The binding site on the Escherichia coli replication protein RepA posed a problem of mixed charge. Its helices were crowded with arginines, yet acidic and hydrophobic side chains lay among them, so a group that attracted one residue could repel its neighbour.

Target sequence: MDMRVLRLIKRSPMALDIYCWATYRVSYLKRGTIIPWLGLMEQMGSNYSDVRDFRRRFNDGLEKVQRAWPGLDATPTDKGLLIKPGAPQVPRRKKYRTEGY

Starting antibody Fv: VH: EVQLQESGPSLVKPSQTLSLTCSVTGDSVTKRRWSWIRKFPGNKLEYMGYIDPSGDTYYHPSLKSRISITRDTSKNQHYLQLSSVTTEDTATYYCANFLNGYWGEGTLVTVSA VL: DIVLTQSPATLSVTPGDSVSLSCRASQSVLEDLHWYQQKSHESPRLLIKYADELESGIPSRFSGSGSGTDFTLSINSVETEDFGMYFCQQSNSDPLTFGGGTKLEIK

The two are predicted to dock like this:
């Protein structure tokens, strides 16, 4: 991972939250699923009062995360976030712990 | 490969509505944020607004009462409408994706009586 | 609105010179600052995203630096195809805004 991209994630609270959440969420995925926007806002512990504002910041954060994690198969849709099983952040899972909250 | 192409009239009369179409190939209009940007005479750029995958729109405040950005999933197109135009709306209009790595060729729109 | 101030307005150089173009934001935009080139009769071309990330297909003589409010685009050994307009743009805050541009012209 490029250190410049990692700094981009660390300085963006939303991007950091997405990175940690996605690391956890992808570890349990068996098939693609759509997470409704309100459910996603609830899962990430966000204190947004307006789902439109949450989506705006989420989309920005997701773009930053996917630069650092090209294998993250997550696509915003009008119904929610389509997230699919994908390549892990590291090439294979060994004794190492994944990065997360 | 993603390609964008603007289409629409090159001449619009004052007080009318300017309507432009952006045709997208190589990507889905619902999967990215899509933008409209214009360049005025004198090389000034204005980020007019964009539409996100949820269908939410984000407009420049100076245009908020006159601008509409919409999309048609079946045609894989997105659209700009700018109402009540004046000669100050004369510009080259571009469609692009949000981060602006992909741009259309641009279309010059002249507003003249 | 975040105002982006580019300087100089015009920069006259000979091919082979190395140059730096400045973009200053009226408030912090973190690293959410992008650079574009626009040649006569062409669409803008993204050069640098997020202050220092070179876009795919852009020559390595281009580089970017800065964070917060002060940003620089550098061109090492300007080539004849590099003459044209250069714009910075921020994506940190709505509305998204462009700088006024720097014209790079042959001396």
């Amino acid at each position: 991972m490029d250190m410049r991209v990692l700094r981009l994630i660390k300085r963006s609270p939303m991007a950091l939250d997405i990175y940690c959440w996605a690391t956890y969420r992808v570890s349990y995925l068996k098939r693609g699923t759509i997470i409704p926007w309100l459910g996603l806002m609830e899962q990430m512990g966000s204190n947004y009062s307006d789902v439109r504002d949450f989506r705006r910041r989420f989309n920005d954060g997701l773009e930053k995360v996917q630069r650092a994690w090209p294998g993250l198969d997550a696509t915003p849709t009008d119904k929610g976030l389509l997230i699919k099983p994908g390549a892990p952040q590291v090439p294979r899972r060994k004794k190492y712990r994944t990065e997360g909250y | 490969e993603v390609q964008l192409q603007e289409s629409g009239p090159s001449l619009v009369k004052p007080s009318q509505t300017l309507s432009l179409t952006c045709s997208v190939t190589g990507d889905s209009v619902t999967k990215r944020r899509w933008s409209w940007i214009r360049k005025f005479p004198g090389n000034k750029l204005e980020y007019m607004g964009y539409i996100d995958p949820s269908g939410d729109t984000y407009y420049h405040p100076s245009l908020k009462s006159r601008i509409s950005i919409t999309r048609d999933t079946s045609k894989n197109q997105h659209y700009l409408q700018l109402s009540s135009v004046t000669t100050e709306d004369t510009a080259t209009y571009y469609c692009a994706n949000f981060l602006n790595g992909y741009w259309g060729e641009g279309t010059l729109v002249t507003v003249s009586a | 609105d975040i105002v982006l101030t580019q300087s100089p307005a015009t920069l006259s150089v000979t091919p082979g010179d190395s140059v730096s173009l400045s973009c200053r934001a009226s408030q912090s935009v973190l690293e959410d600052l992008h650079w574009y080139q626009q040649k006569s009769h062409e669409s803008p071309r993204l050069l640098i995203k997020y202050a220092d990330e070179l876009e795919s297909g852009i020559p390595s003589r281009f580089s970017g630096s800065g964070s917060g409010t002060d940003f620089t685009l550098s061109i090492n050994s300007v080539e004849t195809e590099d003459f044209g307009m250069y714009f910075c743009q921020q994506s940190n805050s709505d509305p998204l805004t462009f700088g006024g541009g720097t014209k790079l012209e042959i001396k």

All structures and binding outcomes described here were computed, and none was measured. Residues are numbered sequentially along each chain, not by an antibody scheme.

Initially, heavy R33 paired with target D60 and E63, while heavy D56, light E31 and light D94 met target R55, R11 and R56, respectively. Each step modified the best design so far, called the reference. Replacements came in groups, so individual effects could only be inferred.

## Step 1: Light 49 and 53

Grafting light K49Y/E53M onto the starting design improved its predicted grip. Light K49, in the framework, had held a positive charge beside target R67; tyrosine kept the contact without the charge. Light M53 gave up glutamate's salt bridge to that arginine and settled against target R4 and L8, while light E55 took over the bridge. Less repulsion and more nonpolar contact plausibly both helped. This variant became the reference.

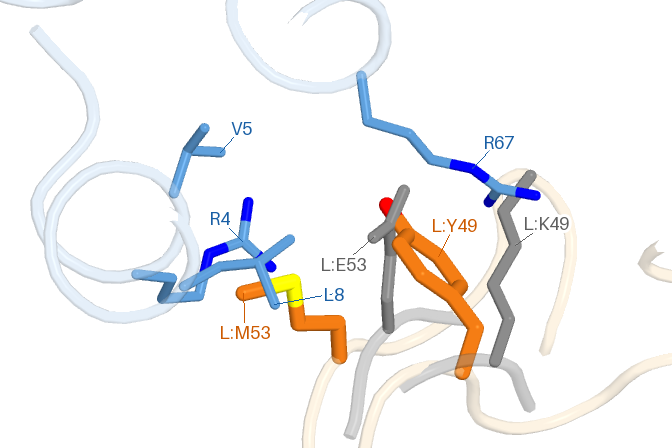
Light K49Y/E53M with target R4, V5, L8 and R67; close-ups show old side chains in gray, new ones in orange and target residues in blue. These views use one predicted model apiece and draw its polar contacts as dashes; a bond that most other predictions lack is treated as absent in the text.

## Step 2: Heavy 99, light 96

The heavy L99D and light L96V replacements severely compromised predicted affinity. Heavy L99 had rested against target E63, and light L96 had grazed target R56. The variant could not be placed reliably, but an aspartate beside that glutamate would be expected to repel it.

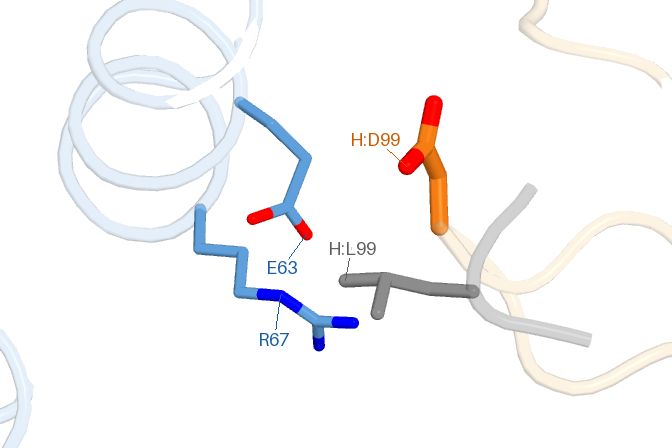
Heavy L99D with target E63 and R67.

## Step 3: Light 91 and 96

The light S91T/L96I variant's modelled grip was looser than before. Both original residues had brushed target R56, whereas neither replacement held a lasting contact. Heavy Y50 also lost its hydrogen bond to that arginine. Threonine and isoleucine branch close to the backbone, which may have disturbed this corner.

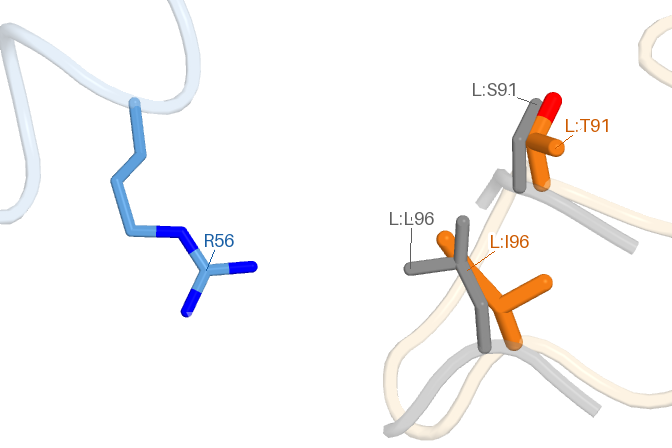
Light S91T/L96I with target R56.

## Step 4: Heavy 50, 54 and 99

Heavy Y50R/S54N/L99F weakened predicted binding. Heavy N54 exchanged serine's hydrogen bond to the target T77 backbone for one with target P76, and heavy F99 lay against target Q66 and R67 instead of E63. However, the pose shifted, and heavy R50 lost tyrosine's hydrogen bond to target R56. The new contacts apparently could not compensate.

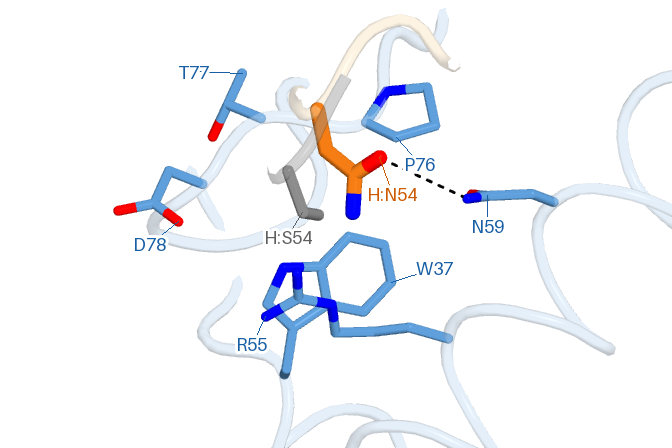
Heavy S54N with target residues including P76, T77 and D78.

## Step 5: Heavy 56, light 91

Introducing heavy D56Y and light S91H sharply lowered computed affinity. Heavy D56 had formed a salt bridge with target R55 and leaned on target R52. Neither new ring found a steady partner, and the bond from heavy Y50 to target R56 disappeared. Removing an acid from this basic patch probably contributed.

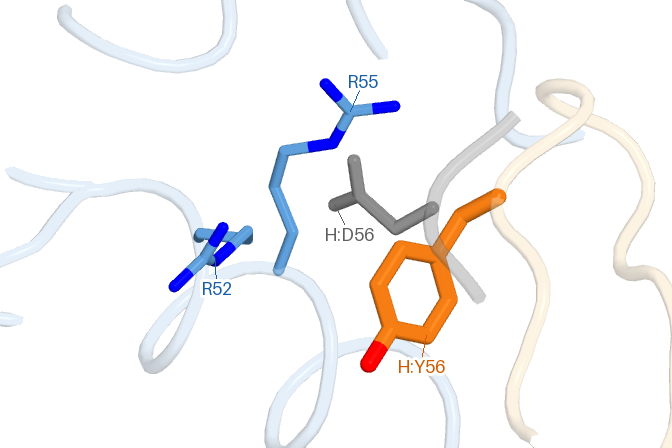
Heavy D56Y with target R52 and R55.

## Step 6: Heavy 56, light 49

Grafting heavy D56W and light Y49E onto the reference greatly loosened its predicted grip, leaving no trustworthy model of the complex. The replacements removed the acid paired with target R55 and the ring lying against target R67. Glutamate might have attracted the latter arginine, but did not rescue the combination.

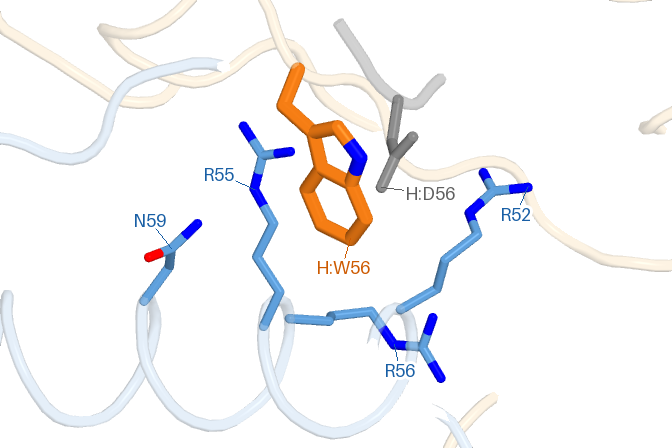
Heavy D56W with target R52, R55, R56 and N59.

## Step 7: Heavy 99, light 91

The heavy L99R and light S91N replacements badly compromised modelled affinity. Heavy R99 left leucine's contact with target E63 and hydrogen-bonded to target Q66 and R67, while light N91 made no lasting contact. The binder shifted, and heavy R33 lost its hold on target N59. The longer side chain may have been hard to accommodate.

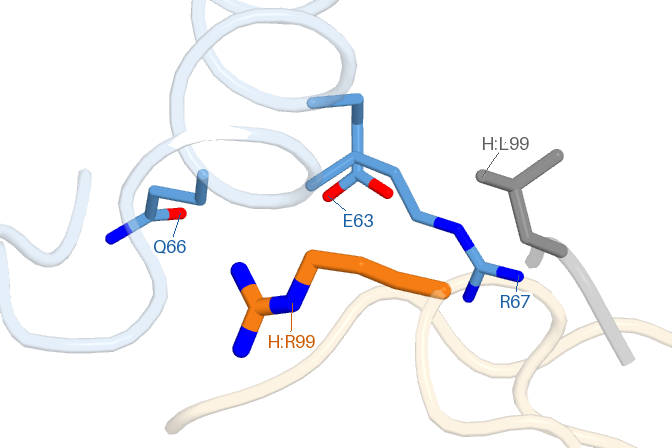
Heavy L99R with target E63, Q66 and R67, the old binder laid onto the new pose.

## Step 8: Heavy 98, light 49 and 92

With heavy F98A and light Y49W/N92W, the predicted grip was about as tight as before. Light W49 preserved the contact with target R67, and light W92 engaged target R57 where asparagine had only skimmed target R56. Heavy A98 lost a faint contact with target D60, and heavy R33 let go of target N59. Gains and losses seemingly cancelled, and the reference stayed unchanged.

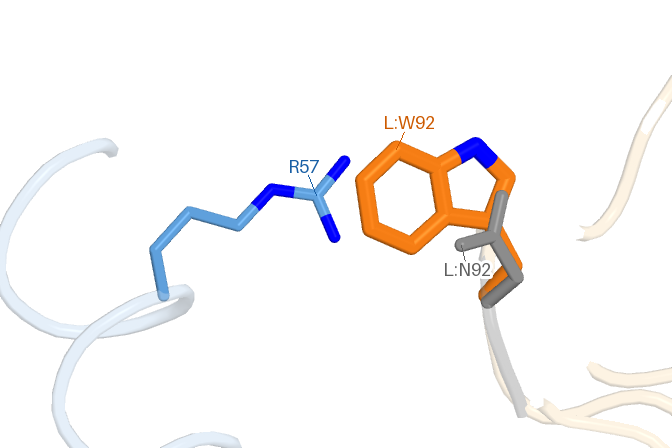
Light N92W with target R57.

## Step 9: Heavy 50 and 56

Heavy Y50M/D56T greatly weakened computed binding, and no dependable arrangement emerged. Methionine lacked the hydroxyl that tyrosine had offered target R56, and threonine lacked the charge to pair with target R55. Either loss could have mattered.

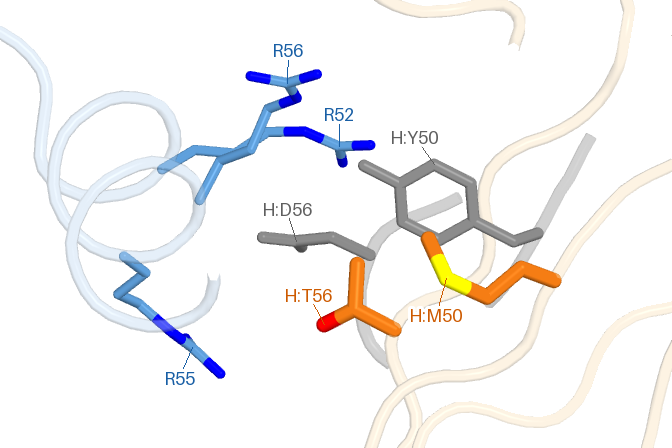
Heavy Y50M/D56T with target R52, R55 and R56.

## Step 10: Heavy 53 and 100, light 31

Introducing heavy P53M/N100T and light E31D raised predicted affinity. Heavy M53 retained proline's contact with target P76 and also reached target N59, while heavy S54 settled against target T77. Light D31 kept the salt bridge to target R11, and heavy position 100 had no steady partner before or after. Flexible methionine may have fitted the surface better, although its effect was not isolated. All three replacements entered the reference.

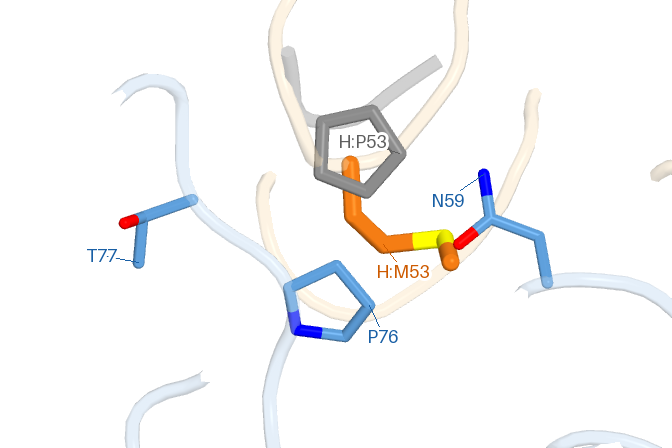
Heavy P53M with target N59, P76 and T77.

## Step 11: Heavy 50, light 52 and 91

Grafting heavy Y50V and light D52E/S91P onto the new reference loosened its modelled grip drastically, and the variant's placement was uncertain. Heavy Y50 and the light S91 backbone had both hydrogen-bonded to target R56; valine removed the hydroxyl, and proline may have distorted the backbone. Light E52 conserved the charge that had paired with target R7 and R11, but its effect remained unknown.

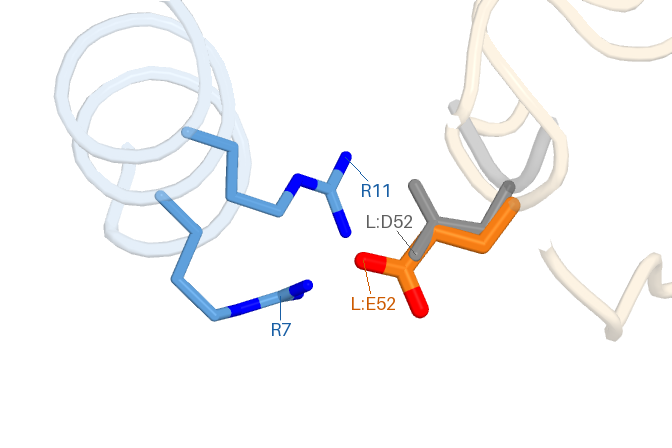
Light D52E with target R7 and R11, the variant laid onto the earlier design's pose.

## Step 12: Heavy 56 and 99

The heavy D56E/L99A replacements boosted predicted affinity and were carried forward. Heavy E56 stayed acidic, moving its salt bridge from target R55 to R52. Heavy A99 still touched target E63 and gained a backbone hydrogen bond to target R67. That bond had also appeared in poorer variants, and several hydrogen bonds were lost elsewhere, so the contacts did not fully explain the gain.

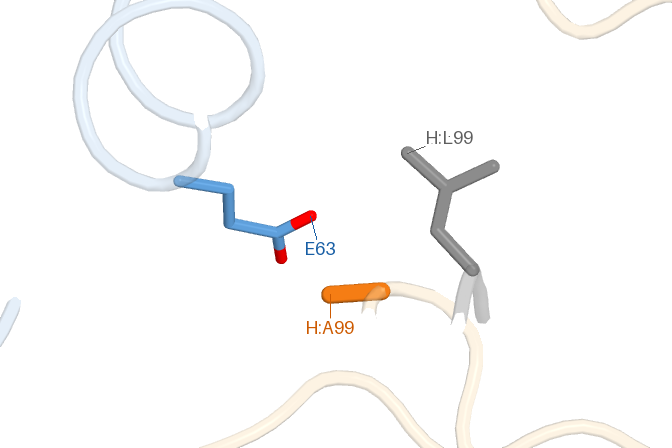
Heavy L99A with target E63.

## Step 13: Heavy 98, light 91

With heavy F98L and light S91R, the computed grip was far looser than before. Heavy L98 lost glancing contacts with target D60 and E63. Light R91 gained a salt bridge to target E63, but both this position and heavy Y50 lost their hydrogen bonds to target R56. The new ion pair apparently could not repay that disruption.

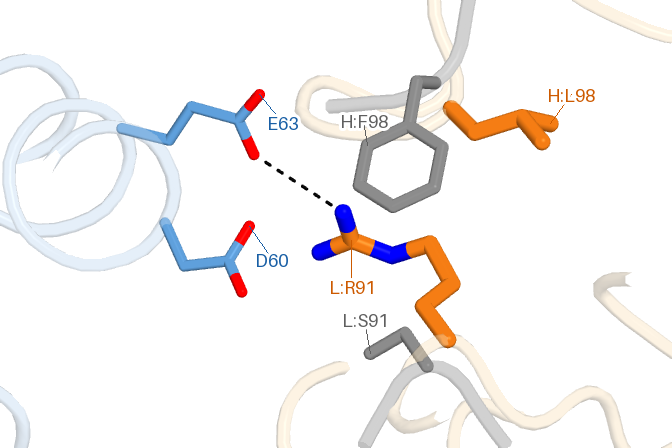
Heavy F98L and light S91R with target D60 and E63.

## Step 14: Light 54, 92 and 94

Light L54Q/N92W/D94W weakened predicted binding. Light Q54 lost a marginal contact with target R4, while light W92 kept a backbone bond to target R57 and added packing there. Light W94 lay against target R56 but could not replace aspartate's salt bridge. The pose shifted, and heavy Y50 released the same arginine. Since light N92W had been tolerated in step 8, the missing acid seemed the likelier cause.

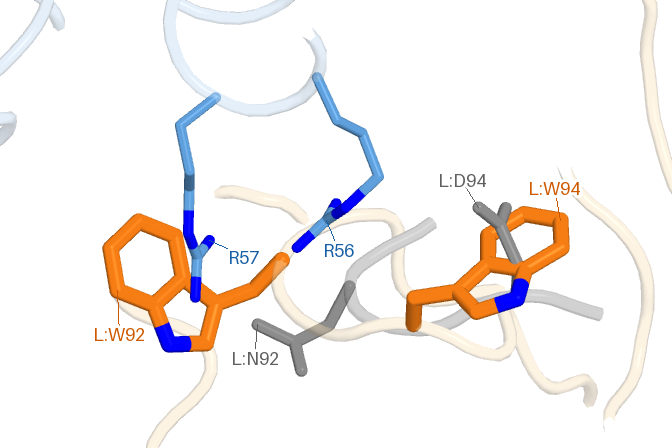
Light N92W/D94W with target R56 and R57.

## Step 15: Heavy 33 and 53

Introducing heavy R33K/M53I lowered expected affinity steeply, with no convincing bound arrangement. Heavy R33 had bridged target D60 and E63, which lysine's single amino group may have struggled to do. Branched isoleucine may also have lacked methionine's reach across target N59 and P76.

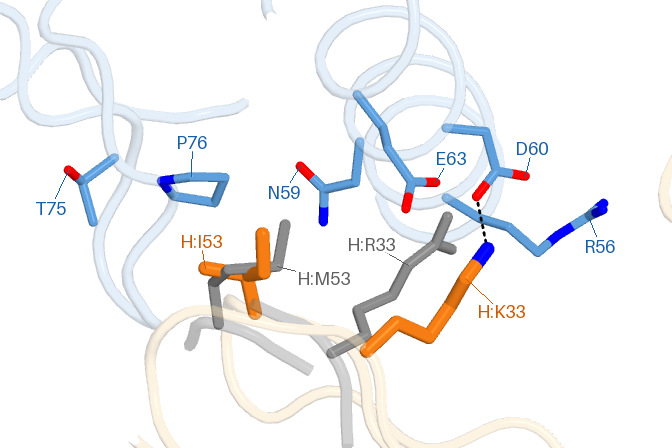
Heavy R33K/M53I with target residues including N59, D60, E63 and P76.

## What the predictions favored

The step 12 design was the best overall, with far better predicted binding than the start and a confidently modelled interface. It carried heavy P53M/D56E/L99A/N100T and light E31D/K49Y/E53M.

Final sequence: VH: EVQLQESGPSLVKPSQTLSLTCSVTGDSVTKRRWSWIRKFPGNKLEYMGYIDMSGETYYHPSLKSRISITRDTSKNQHYLQLSSVTTEDTATYYCANFATGYWGEGTLVTVSA VL: DIVLTQSPATLSVTPGDSVSLSCRASQSVLDDLHWYQQKSHESPRLLIYYADMLESGIPSRFSGSGSGTDFTLSINSVETEDFGMYFCQQSNSDPLTFGGGTKLEIK

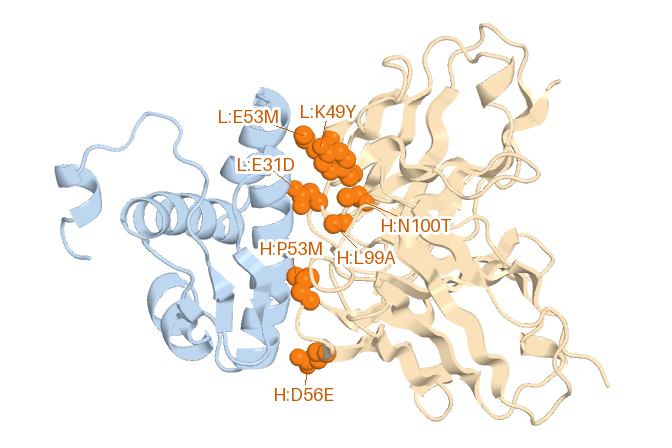
The final complex, with the target in pale blue, the binder in pale orange and side chains that differ from the start as orange spheres.

The predictions favored matching charge locally: acids at heavy 56 and light 31, 52, 55 and 94 facing target arginines, and heavy R33 facing target D60 and E63. Uncharged side chains supplied packing, with an aromatic ring at light 49 against target R67, light M53 against target R4, V5 and L8, and heavy M53 against target N59 and P76. At heavy 99, small alanine accompanied a gain, whereas aspartate, phenylalanine and arginine accompanied losses.

The most consistent pattern surrounded target R56, held by heavy Y50, light D94 and the light S91 backbone. Every variant that replaced one of these fared worse, though always alongside other changes. The predictions therefore favored preserving that group, and avoiding trades of a paired acid for aromatic bulk.